The target is the Type I restriction enzyme HindI endonuclease subunit-like C-terminal domain-containing protein from Mycobacterium botniense.

Target sequence: MERPDLSLIDENFIDKFRQSDRPNLQIEMLKRLLADEIKAVGKRNLVAERTFSEMLASSVLRYQNHALDAAAVVAELVELAKQLKHAWITARR

Starting antibody Fv, with heavy (HC) and light (LC) chains each numbered sequentially: VH: EVQLQQSGTVLARPGASVKMSCEASGYTFTDANIHWLKKRPGQGLEWIGTILPDLDVASYNQRFKGKAKLTAVTSTSTAYMELSSLTNEDSAVYYCTRQESDPGTGSYSGYWGQGTTLTVSS VL: DIQMTQTTSSLSASLGDRVTISCRASQDVSKNLTWYQQKPDGTVKLLIYYASNLYSGVPSRFSGSGSGTDYSLTISNLEQEDVANYFCQQGYQEPFTFGGGTKLEIK

All structures and binding effects here are computed predictions, not measurements.

## Round 1

Should we expect HC L52P + HC D56Q + LC G91D to leave binding intact, or change it?

Result: Predicted binding changes greatly for the worse, with no reliable pose. HC Leu52 originally rests against target Ala57 and Val60, HC Asp56 salt-bridges target Lys39, and LC Gly91 has no steady contact. Proline may distort CDR-H2 and glutamine lacks the charge, but their effects cannot be separated.

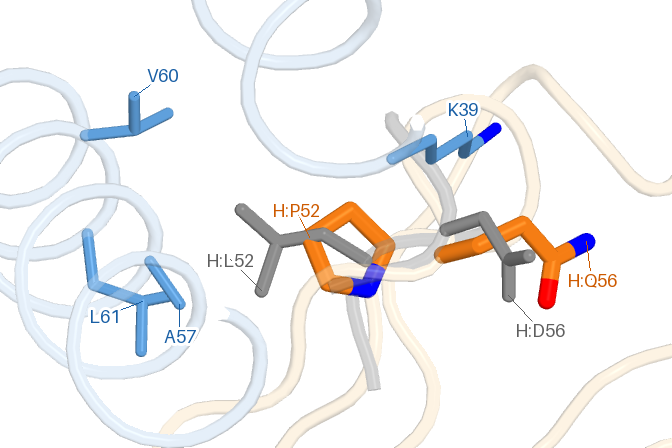
HC L52P + D56Q overlaid on the earlier pose, with old side chains gray, new ones orange, and target residues including Lys39, Ala57 and Val60 blue. Throughout, dashed lines are the polar contacts of just the one model drawn; the text counts only contacts that most of the models share.

## Round 2

What does HC D54G + L55I + S107R do to affinity?

Result: It sharply lowers predicted affinity, leaving the binder's placement uncertain. Glycine cannot keep HC Asp54's salt bridge to target Arg32, and isoleucine reshapes a side chain nestled among target Lys31, Arg32, Ala35 and Val60. Arginine adds bulk where HC Ser107 grazes target Asn65. Any could contribute.

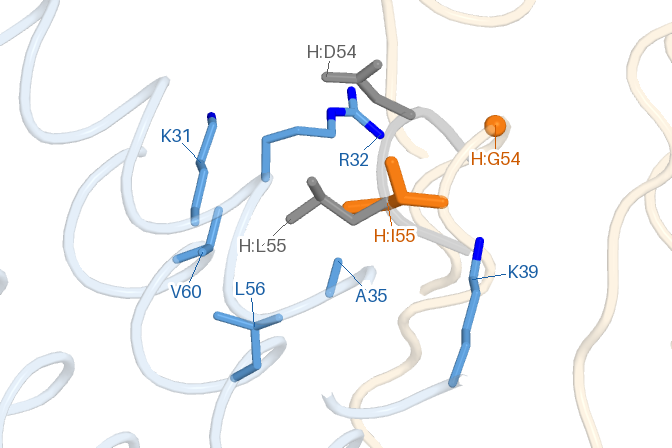
HC D54G + L55I overlaid on the earlier pose, near target Lys31, Arg32 and Ala35.

## Round 3

Would HC D54S be considered affinity-maturing?

Result: No, it erodes predicted affinity. Serine avoids the like charge of target Glu28 but loses the salt bridge and backbone hydrogen bond to target Arg32, apparently a poor trade. HC Lys65 also loses its salt bridge to target Glu54.

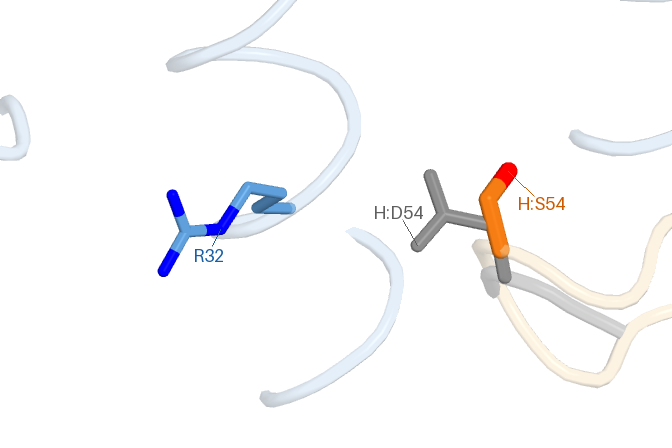
HC D54S beside target Arg32.

## Round 4

Is the HC T50N variant a stronger binder than the best design so far?

Result: No, it is predicted to be far weaker, with no dependable pose. HC Thr50 sits against target Leu61. Asparagine is more polar and lacks threonine's methyl group, so it probably suits this hydrophobic partner poorly.

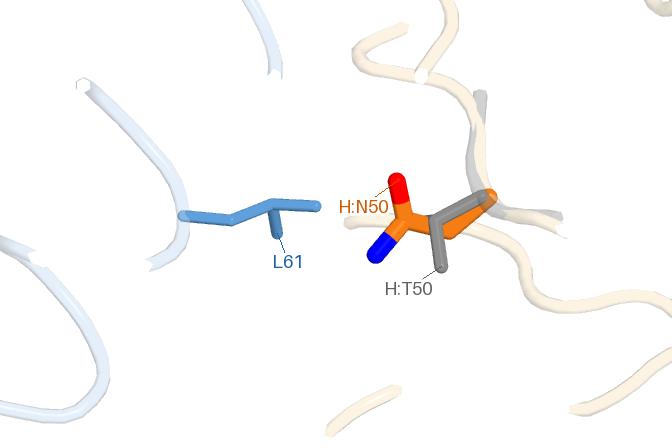
HC T50N overlaid on the earlier pose, beside target Leu61.

## Round 5

Is HC G104D expected to increase affinity?

Result: Yes, an increase is expected, and this variant replaces the start as the best design so far. Both residues only brush target His66. Nearby, however, hydrogen bonds appear from the HC Pro103 backbone to target His66, and from HC Ser107 and LC Asn32 to target Asn65. Replacing flexible glycine may help settle CDR-H3.

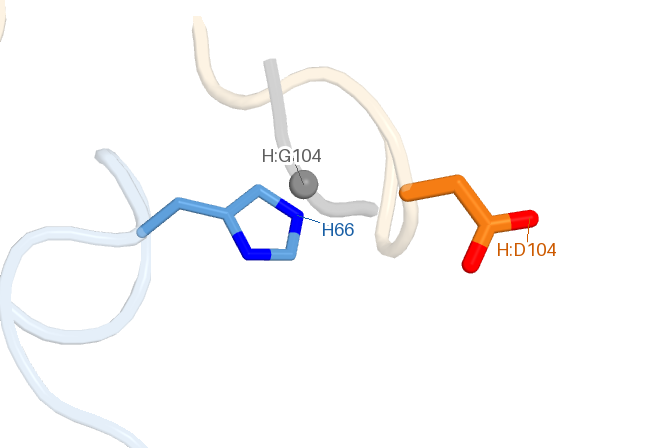
HC G104D beside target His66, with the earlier binder overlaid on the variant's pose.

## Round 6

What's the verdict on HC T105S + LC G91T + LC E94P?

Result: Favourable: modelled binding improves, and all three mutations carry forward. LC Glu94 only skims target Ser58 and Leu61, whereas proline lies against target Arg62 and may stiffen CDR-L3. LC position 91 loses its backbone hydrogen bond to target Asn65, and HC position 105 still just brushes target His66.

Elsewhere, HC Ser59 and Tyr60 gain hydrogen bonds to target Glu54, HC Gln99 switches from target Asn65 to Gln64, and LC Asn32 releases target Asn65. No single mutation can be credited.

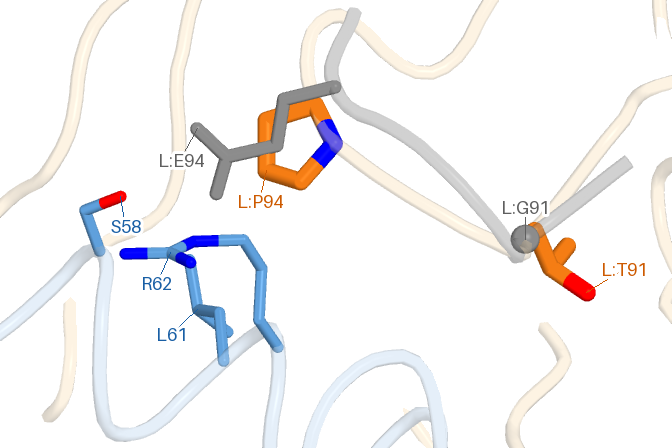
LC G91T + E94P with target Ser58, Leu61 and Arg62.

## Round 7

Should we expect HC V57I to leave binding intact, or change it?

Result: Expect a change for the worse. Isoleucine meets target Ser53, Leu56 and Ala57 as valine does, but HC Leu55 loses contact with target Leu56. The extra carbon may crowd this patch.

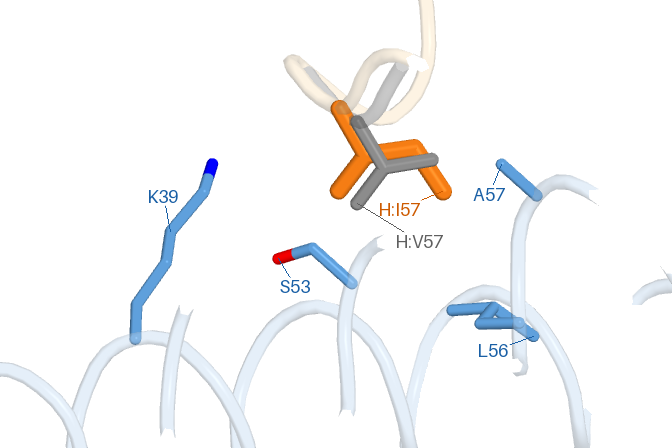
HC V57I near target Ser53, Leu56 and Ala57.

## Round 8

What does HC P53I do to affinity?

Result: It leaves predicted affinity about unchanged and is not kept. Neither residue steadily touches the target, which may explain the tolerance. HC Leu55 again loses target Leu56, so that loss alone is unlikely to explain round 7.

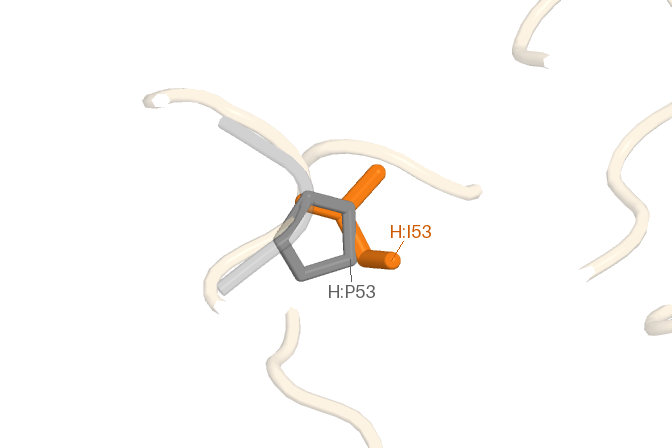
HC P53I, with no target residue close enough to draw.

## Round 9

Would HC T50I + HC V57P + LC Y92F be considered affinity-maturing?

Result: No, it severely erodes computed affinity, and no convincing pose emerges. All three original residues make contact: HC Thr50 with target Leu61, HC Val57 with target Ser53, Leu56 and Ala57, and LC Tyr92 with target Ala67. Proline's backbone constraint is one plausible cause, untested alone.

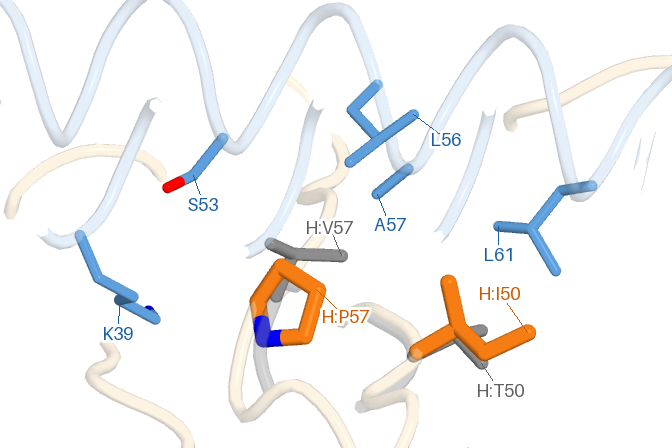
HC T50I + V57P overlaid on the earlier pose, near target Ser53, Leu56, Ala57 and Leu61.

## Round 10

Is the HC D56I + V57A + S101G variant a stronger binder than the best design so far?

Result: No, it is modelled as far weaker. Isoleucine forfeits the salt bridge to target Lys39, alanine no longer reaches target Leu56 or Ala57, and glycine loses a faint contact with target Gln64. HC Asp54 also shifts from target Arg32 to Lys31. Lost charge pairing and packing probably both contribute.

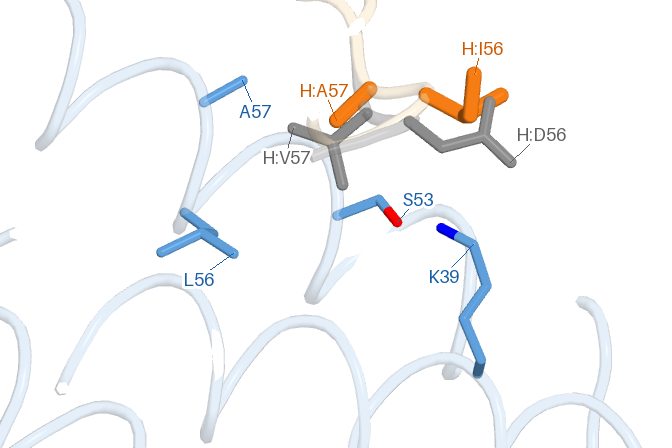
HC D56I + V57A near target Lys39, Ser53, Leu56 and Ala57.

## Round 11

Is HC V57Q expected to increase affinity?

Result: No; a decrease is expected. Glutamine adds a hydrogen bond to target Ser53 but gives up packing against target Ala57. Together with isoleucine's result, this suggests that valine's compact shape matters.

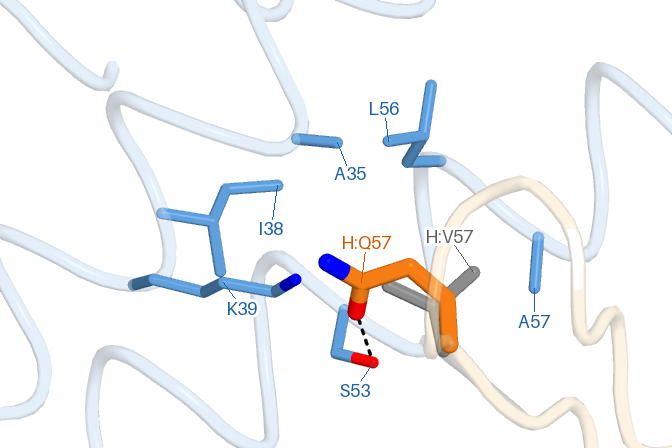
HC V57Q near target Ser53, Leu56 and Ala57.

## Round 12

What's the verdict on HC Q99E?

Result: Unfavourable, with much weaker predicted binding. HC Gln99 hydrogen-bonds to target Gln64, while glutamate merely grazes target Leu61, Gln64 and Asn65. Despite its similar shape, glutamate lacks the amide donor and probably leaves a charge unpaired.

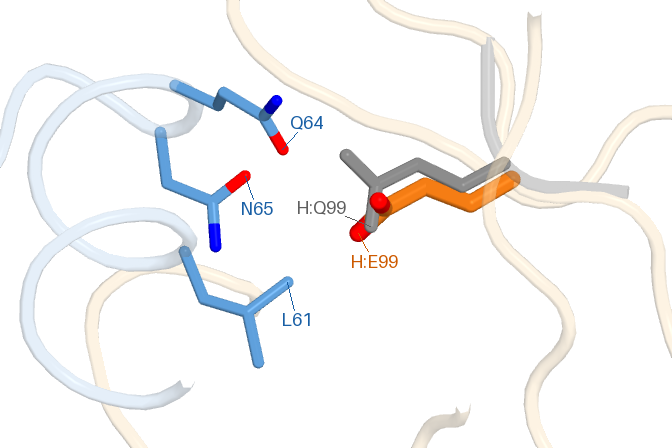
HC Q99E near target Leu61, Gln64 and Asn65.

## Round 13

Should we expect HC D104Y + HC S107T + LC S30R to leave binding intact, or change it?

Result: Predicted binding stays roughly intact, and the mutations are not kept. HC Thr107 retains serine's hydrogen bond to target Asn65 and adds packing there and on target Gln64. HC Tyr104 only brushes target His66, and LC position 30 still lacks steady contact. Why the added packing brings no net gain is unclear.

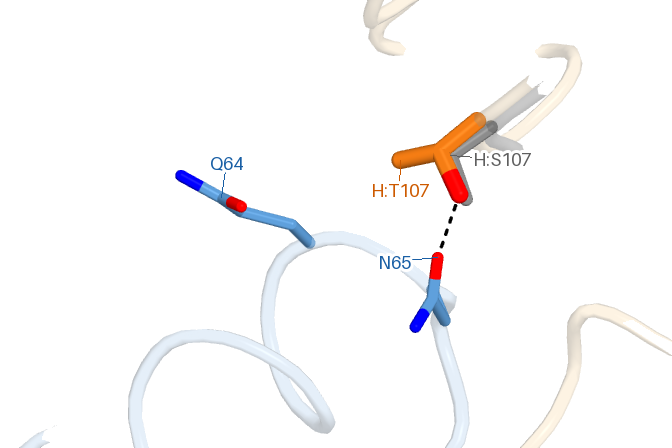
HC S107T beside target Gln64 and Asn65.

## Round 14

What does HC S59R do to affinity?

Result: It greatly lowers predicted affinity, and the pose becomes unreliable. HC Ser59 hydrogen-bonds to target Glu54 and fits against target Ala57. Arginine could in principle pair with the glutamate, but is probably too large here.

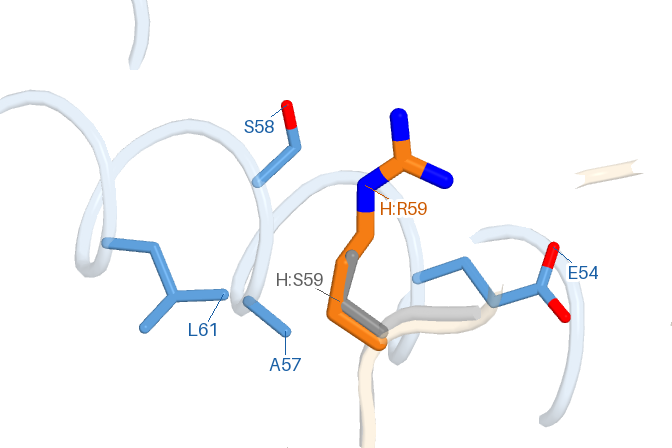
HC S59R near target Glu54, Ala57, Ser58 and Leu61.

## Round 15

Would HC L52V + A58G + S59Y be considered affinity-maturing?

Result: No, modelled affinity falls steeply, with no trustworthy pose. Valine shortens a side chain touching target Ala57, Val60 and Leu61, while glycine may loosen the backbone at a marginal contact. Tyrosine, like arginine, may overfill HC Ser59's space, though the cause is not isolated.

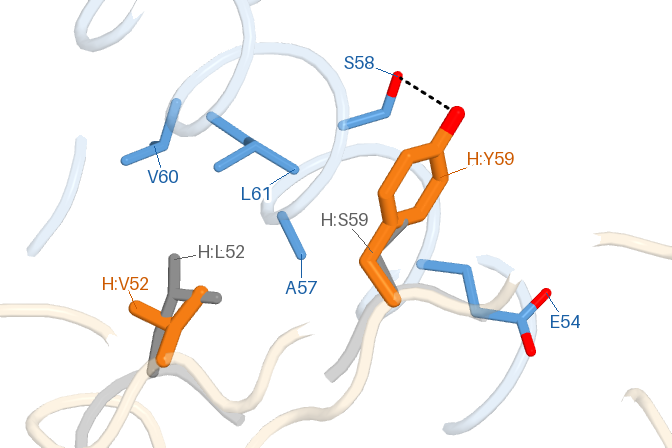
HC L52V + S59Y near target Glu54, Ala57, Val60 and Leu61.

## Round 16

Is the HC T50D + HC L55T + LC P94T variant a stronger binder than the best design so far?

Result: No, it is predicted to be far weaker and cannot be placed confidently. Aspartate would put a charge beside target Leu61. The threonines replace leucine's packing against target Lys31, Ala35 and Leu56, and proline's against target Arg62. All three add polarity at packing sites, a possible shared cost.

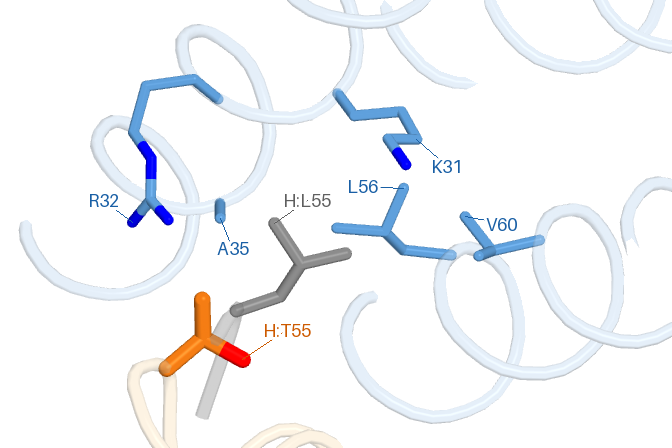
HC L55T overlaid on the earlier pose, near target Lys31, Ala35 and Leu56.

## What the predictions favour

The best design overall comes from round 6 and carries HC G104D + HC T105S + LC G91T + LC E94P. It is predicted to bind far better than the start, with a confidently modelled interface.

Final sequence: VH: EVQLQQSGTVLARPGASVKMSCEASGYTFTDANIHWLKKRPGQGLEWIGTILPDLDVASYNQRFKGKAKLTAVTSTSTAYMELSSLTNEDSAVYYCTRQESDPDSGSYSGYWGQGTTLTVSS VL: DIQMTQTTSSLSASLGDRVTISCRASQDVSKNLTWYQQKPDGTVKLLIYYASNLYSGVPSRFSGSGSGTDYSLTISNLEQEDVANYFCQQTYQPPFTFGGGTKLEIK

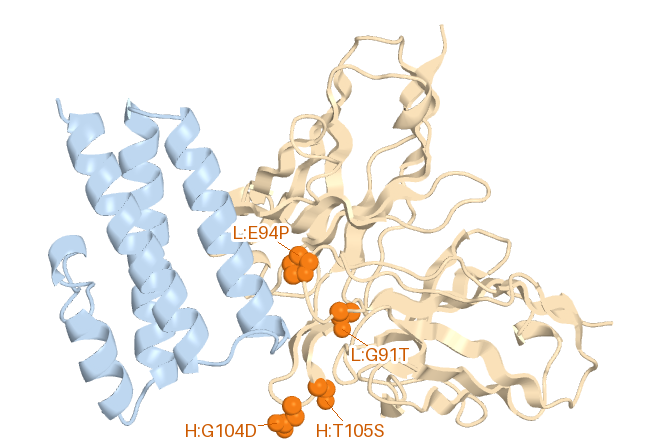
The final complex, with target pale blue, binder pale orange, and side chains that differ from the start as orange spheres.

Along the target's helices, the predictions favour preserving CDR-H2. HC Thr50, Leu52, Leu55 and Val57 supply closely fitted nonpolar surface, while acidic HC Asp54 and Asp56 pair with target Arg32 and Lys39. Small, polar HC Ser59 suits target Glu54. Single mutations support HC positions 50, 54, 57 and 59; the others rest on contacts and combined mutations.

Around target Gln64, Asn65 and His66, they favour neutral hydrogen-bonding groups: HC Asn33, Gln99, Ser107 and the CDR-H3 backbone. Aspartate outperforms glycine at HC position 104, though its charge may be dispensable. LC Tyr92, Pro94 and Phe96 add ring packing against target Ala67, Arg62 and Asn65, respectively.

The predicted gains come from CDR-H3 and CDR-L3 positions with little direct side-chain contact. The models argue against removing the CDR-H2 acids, making HC position 50 more polar, enlarging HC positions 57 or 59, or placing a negative charge at HC position 99.